Fitting an antibody to a charged site on a Psychroflexus nucleoid-associated protein

The chemical problem at this site is mixed character: an acidic loop lies beside strands and helices where lysines and glutamates are interspersed with small hydrophobic residues. A binder has to cover the greasy parts while accommodating charges of both signs. The target is nucleoid-associated protein SAMN04488027_10875 from Psychroflexus, possibly just one domain of it. All structures here are computed, so every effect on binding is a prediction, not a measurement.

Target sequence: MFGDMMGMMNKIKETQAKVEETKKRLETVTLLEKSNDELLTVKITANREIKSIEIDDELLQDKEQLEDYLILTINKAIKKAGEVNEAEISAVAKDGLPDIPGLTS

Starting antibody Fv: VH: DVQLKQSGPGLVQPSQSLSITCTVSGFSLTDYNVHWVRQSPGKGLEWLGVILIRGKTKYNAAFISRLTISKDNSKSQVFFKMNSLQANDTGIYYCGRLGHDVALDYWGQGTSVTVSS VL: DIQMTQTTSSLSASLGDRVTISCRASQDIVIHLNWYQQKPDGTVKLLIYYANKLHSGVPSRFSGSGSGTDYSLTISNLEQEDIATYFCQQDYLYPWTFGGGTKLEIK

HC and LC mark the antibody's heavy and light chains, numbered sequentially along each chain. Every design is made from the running best and compared with it.

The first swap is HC L52W, in CDR-H2, where the leucine rests against target Glu38. This design is expected to be a much weaker binder. No reliable pose emerges, so there are no new contacts to read, though the indole may simply be too large.

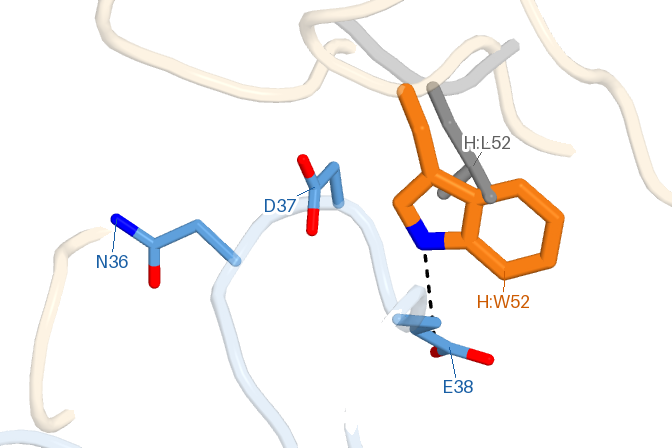
HC L52W near target Asn36, Asp37 and Glu38, with the old side chain gray, the new one orange and target residues blue. In every panel, a dashed line is a polar contact in that particular model; the discussion ignores those that don't recur across predictions.

Next comes HC H100K + LC L93E, one swap in each CDR3. HC His100 grazes target Asn36, and LC Leu93 has no lasting contact. The pair is expected to give a stronger binder and becomes the running best. The lysine still only grazes Asn36 and the glutamate gains no partner, so the contacts neither explain the gain nor assign it to one swap.

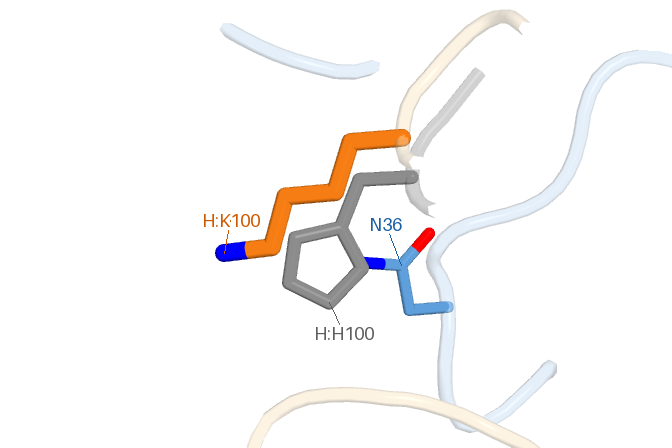
HC H100K beside target Asn36.

HC R54G removes a well-connected CDR-H2 arginine, which lies against target Asp37 and Leu39, forms salt bridges with Asp37 and Glu58, and hydrogen-bonds to Tyr69. Predicted binding is about unchanged, and the arginine stays. Glycine keeps none of those contacts. Perhaps the cost of desolvating and ordering an arginine cancels what they earn.

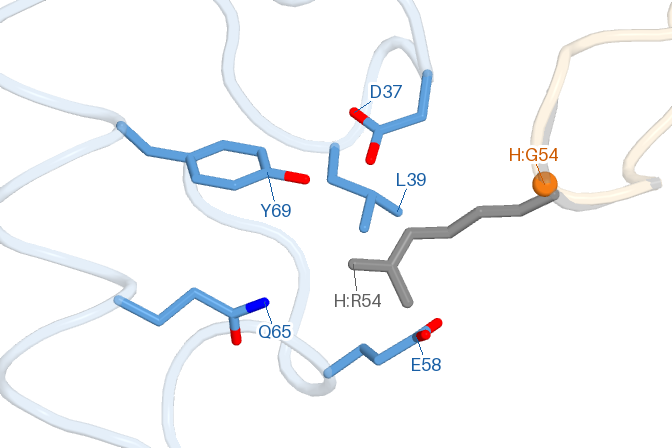
HC R54G with target Asp37, Leu39, Glu58, Gln65 and Tyr69.

HC G99D changes a CDR-H3 glycine with no steady hold on the target. A stronger binder is expected, and the swap is carried forward. The aspartate makes no steady contact either, but target Asn36 gains hydrogen bonds from the HC Asp31 backbone and HC Asn33, plus packing from HC Lys100. The effect is probably indirect, with the loops settling better around Asn36.

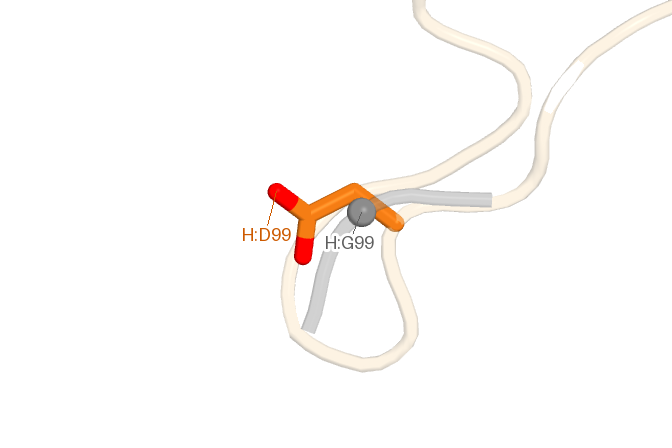
HC G99D, with no target residue near enough to draw.

LC I31V shortens a CDR-L1 isoleucine that sits on target Val84 and Ala87. The design is expected to be a weaker binder and is dropped. Valine only brushes Val84, and LC Ser67 loses its contact with target Glu88. The missing carbon seems necessary to reach this hydrophobic patch on the helix.

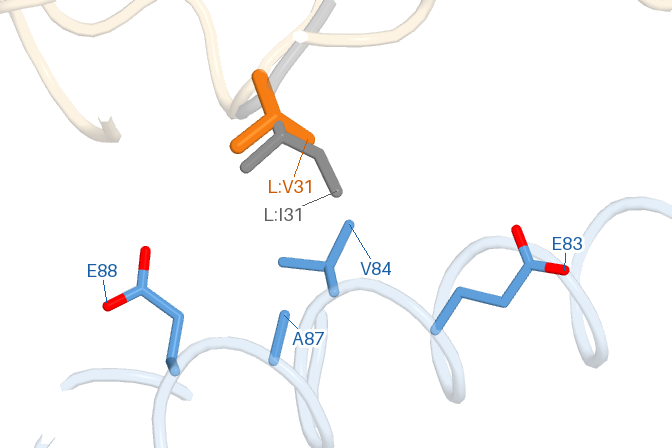
LC I31V with target Glu83, Val84, Ala87 and Glu88.

HC N33Y replaces the CDR-H1 asparagine that hydrogen-bonds to both the backbone and side chain of target Asn36. Expect a far weaker binder. The complex has no dependable pose, plausibly because a bulky ring cannot reproduce the amide's close-range bonds.

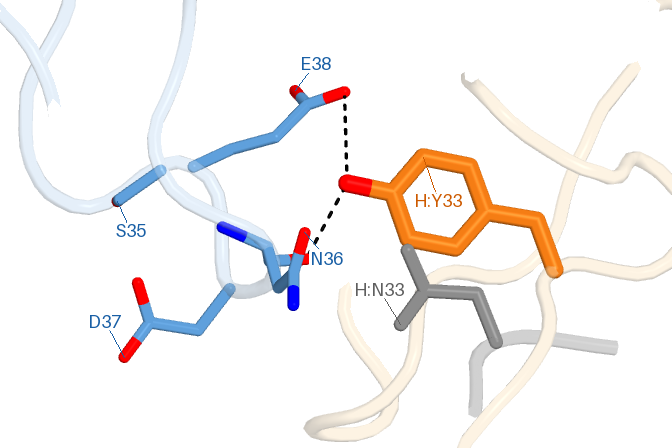
HC N33Y with target Ser35, Asn36, Asp37 and Glu38.

In HC D31E + D101G, the first aspartate bonds through its backbone to target Asn36, and the second forms a salt bridge with target Lys76. Together the swaps are expected to make a weaker binder, and neither is kept. HC Glu31 and Gly101 barely reach Asn36, the glycine also brushes target Lys80, and HC Asn33 and Lys100 each lose a contact with Asn36. The lost salt bridge is a likely cause, but this design cannot separate the two swaps.

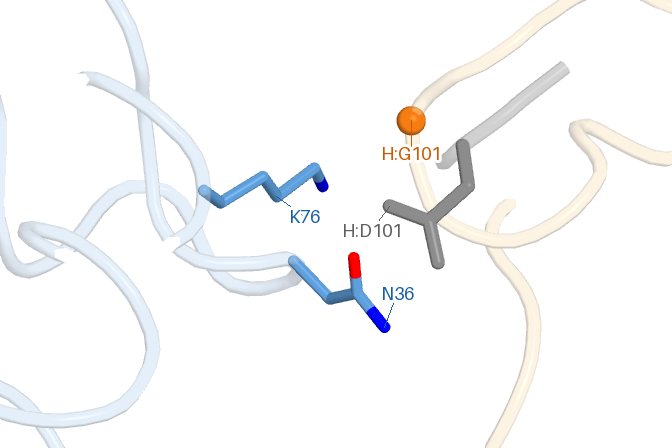
HC D101G with target Asn36 and Lys76, the old binder superimposed on the new pose.

LC A51L enlarges a CDR-L2 alanine that has no steady contact. This one is expected to be a stronger binder and takes over as the running best. Leucine just reaches target Ala87, while LC Ser67 leaves target Glu88 and LC Lys53 moves near the like-charged target Lys79. Extra hydrophobic cover may help, but so light a touch is a thin explanation.

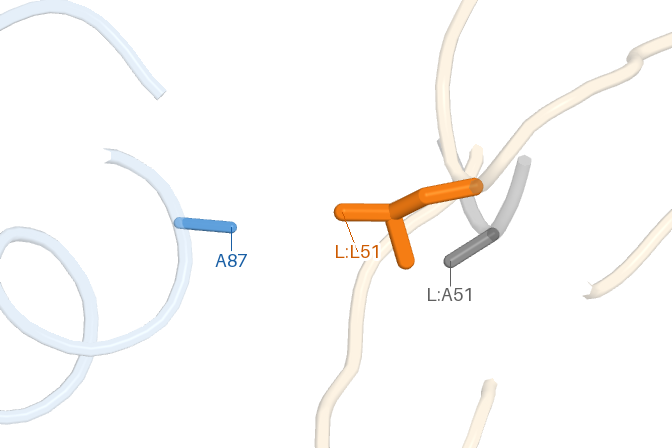
LC A51L beside target Ala87.

LC N52R + K53H stays in that loop, where Asn52 has no regular partner and Lys53 pairs with target Glu83 while sitting near Lys79. The design is expected to bind about equally well, so the running best stands. Arginine forms a salt bridge with target Glu86, and histidine packs and hydrogen-bonds against Glu83. One salt bridge appears to be traded for another.

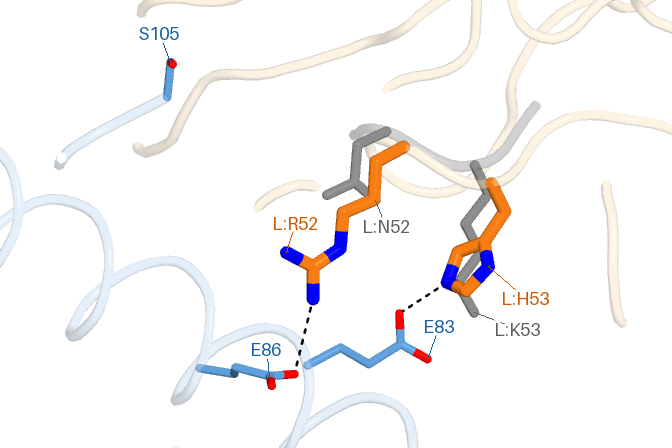
LC N52R + K53H with target Glu83, Glu86 and Ser105.

LC Y92S acts on a CDR-L3 tyrosine that hydrogen-bonds to the backbone of target Thr30 and lies against Leu31. A much weaker binder is expected. Serine merely grazes target Leu32, and HC Asn33 loses a bond to Asn36, despite new light-chain contacts with target Leu31 and Lys80. Serine keeps a hydroxyl but presumably needs the ring to deliver it and cover the strand.

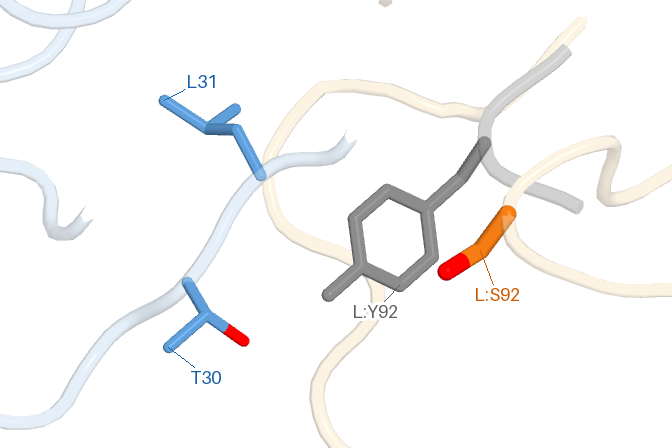
LC Y92S with target Thr30 and Leu31.

LC Y50W changes the CDR-L2 tyrosine that lies across target Lys80 and Glu83 and hydrogen-bonds to the Lys80 backbone. The result is expected to be a far weaker binder. Tryptophan spreads over Lys79, Lys80 and Glu83, but the hydrogen bond disappears, as does one between HC Asn33 and target Asn36. More surface apparently cannot make up for the lost hydroxyl and altered fit.

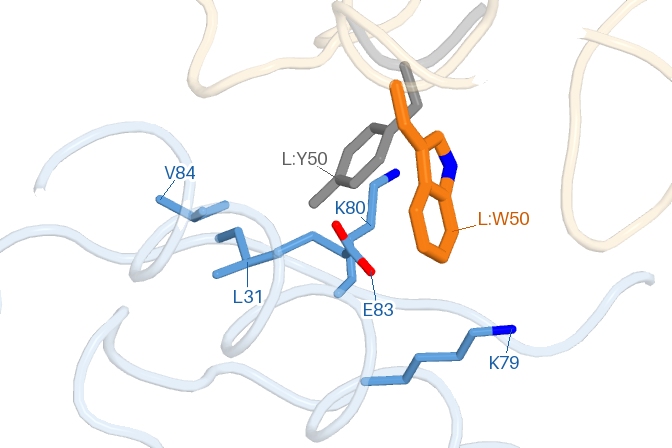
LC Y50W with target Leu31, Lys79, Lys80, Glu83 and Val84.

HC R54G returns on the updated running best, where the arginine still engages target Asp37, Leu39, Glu58 and Tyr69. Again the predicted binding is about the same, and the swap is not adopted. Glycine only skims Asp37, and HC Lys58 stops packing against target Glu38. The arginine's many contacts seem to add little net benefit.

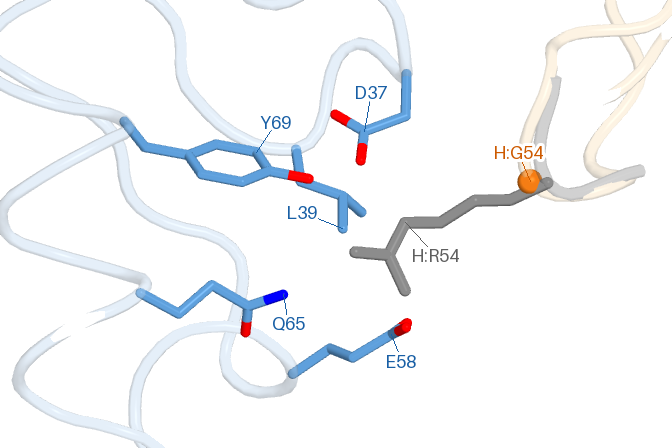
HC R54G among target Asp37, Leu39, Glu58, Gln65 and Tyr69.

HC D31E now comes alone, at the residue whose backbone bonds to target Asn36. It is expected to make a comparable binder, and aspartate is retained. Glutamate preserves the bond, as suits a main-chain interaction. That points to HC D101G as the likelier problem in the earlier pair, although the background has since changed.

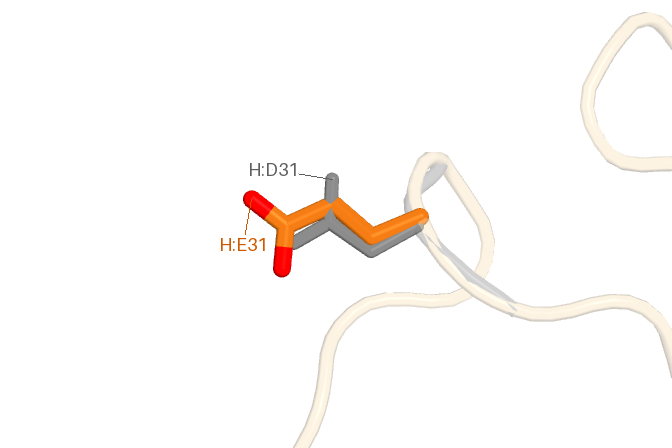
HC D31E, with no target residue within drawing range.

HC K100H restores the original histidine. By now the lysine forms a salt bridge with target Glu33, bonds to the Lys34 backbone, rests on Asn36 and sits near Lys80. No real change in binding is expected, and lysine stays. Histidine keeps the Lys34 and Asn36 contacts and adds a backbone hydrogen bond to target Lys76, shedding both the attraction and the repulsion. LC L93E may therefore have driven the earlier gain, but it is never tested alone.

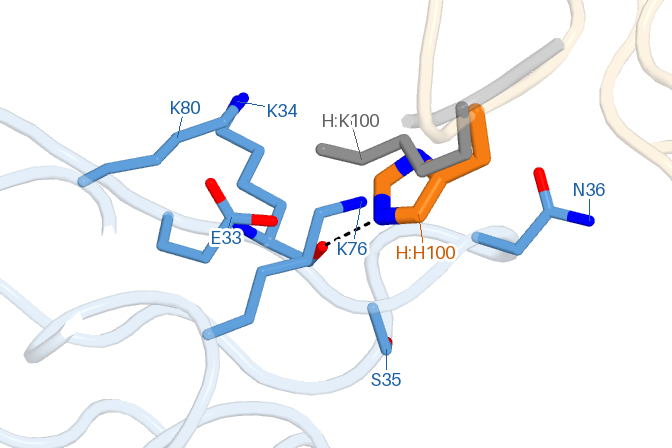
HC K100H with target Glu33, Lys34, Ser35, Asn36, Lys76 and Lys80.

HC N33Q lengthens the amide that holds the backbone and side chain of target Asn36. The design is expected to be an equally good binder and does not replace the running best. Glutamine makes both bonds, suggesting that the amide matters more than its exact reach.

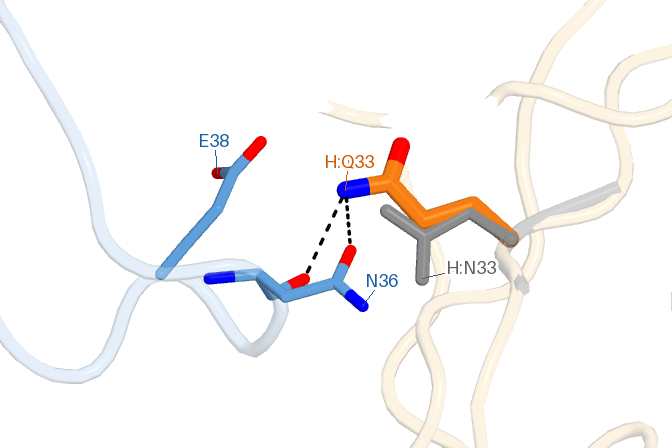
HC N33Q with target Asn36 and Glu38.

HC N33Y + R54F puts rings in place of that amide and of the arginine contacting target Asp37, Leu39, Glu58 and Tyr69. This is expected to be a much weaker binder, with no trustworthy pose. HC N33Y does the same alone, so little can be said about the phenylalanine.

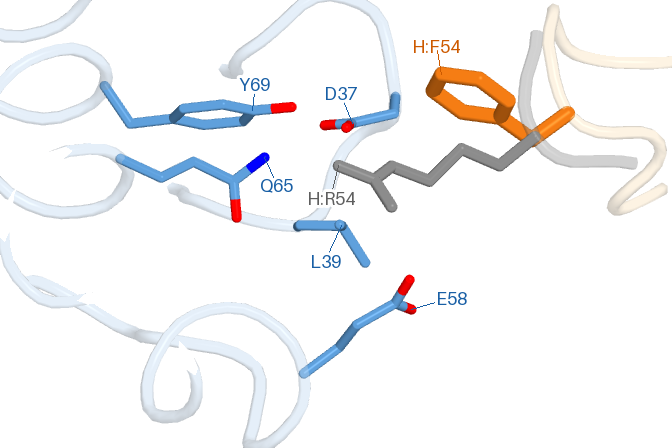
HC R54F with target Asp37, Leu39, Glu58, Gln65 and Tyr69.

HC N33D keeps the shape of the asparagine bonded to target Asn36 but adds a negative charge. The prediction is a far weaker binder. Aspartate still bonds to the Asn36 side chain but loses its backbone, and HC Asp31 and Ile53 let go of Asn36 too. A carboxylate cannot donate a hydrogen bond, and nearby target Asp37 and Glu38 probably repel it.

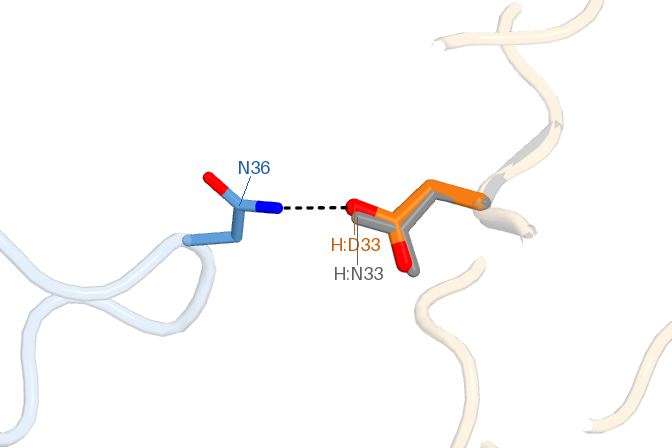
HC N33D beside target Asn36, the old binder superimposed on the new pose.

HC L52W is tried again, with the leucine still resting on target Glu38. A much weaker binder is expected here as well. This time tryptophan packs and hydrogen-bonds against Glu38, but HC Lys58 loses both its packing and its salt bridge there. The ring likely crowds out a better partner.

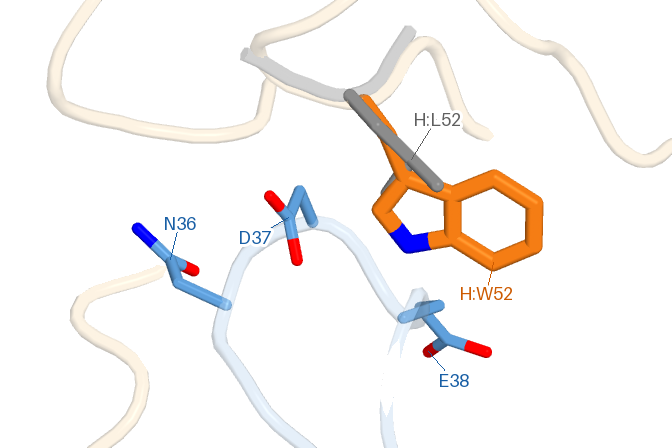
HC L52W next to target Asn36, Asp37 and Glu38.

The overall best carries HC G99D + H100K and LC A51L + L93E. It is expected to be a much stronger binder than the start, and its interface is modeled with confidence.

Its sequence: VH: DVQLKQSGPGLVQPSQSLSITCTVSGFSLTDYNVHWVRQSPGKGLEWLGVILIRGKTKYNAAFISRLTISKDNSKSQVFFKMNSLQANDTGIYYCGRLDKDVALDYWGQGTSVTVSS VL: DIQMTQTTSSLSASLGDRVTISCRASQDIVIHLNWYQQKPDGTVKLLIYYLNKLHSGVPSRFSGSGSGTDYSLTISNLEQEDIATYFCQQDYEYPWTFGGGTKLEIK

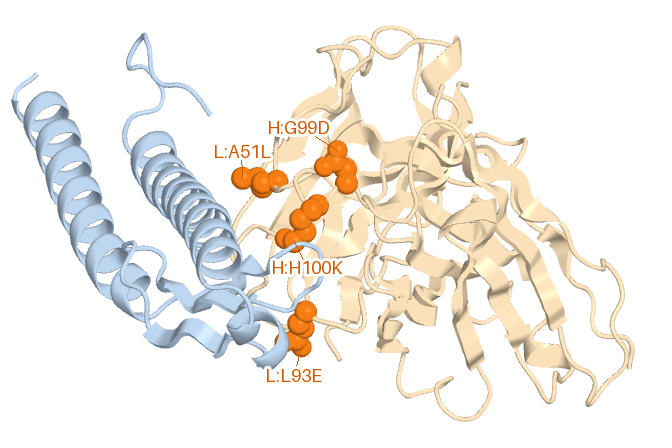
The final complex, target pale blue and binder pale orange, with side chains that differ from the start as orange spheres.

For this target, the predictions favor a neutral amide, Asn or Gln, at HC 33 to hold target Asn36. They favor leucine at HC 52, leaving HC Lys58 room to pair with target Glu38, and probably an acid at HC 101 for target Lys76. On the light chain they favor tyrosines at 50 and 92, each combining packing with a bond to the target backbone, and isoleucine at 31 over target Val84 and Ala87. HC Asp99 and LC Leu51 are also favored despite little direct contact, while HC 31, 54 and 100 and the LC 52/53 pair tolerate the changes tried. The swaps to avoid are a ring or an acid at HC 33, tryptophan at HC 52 or LC 50, and smaller side chains at LC 31 or 92.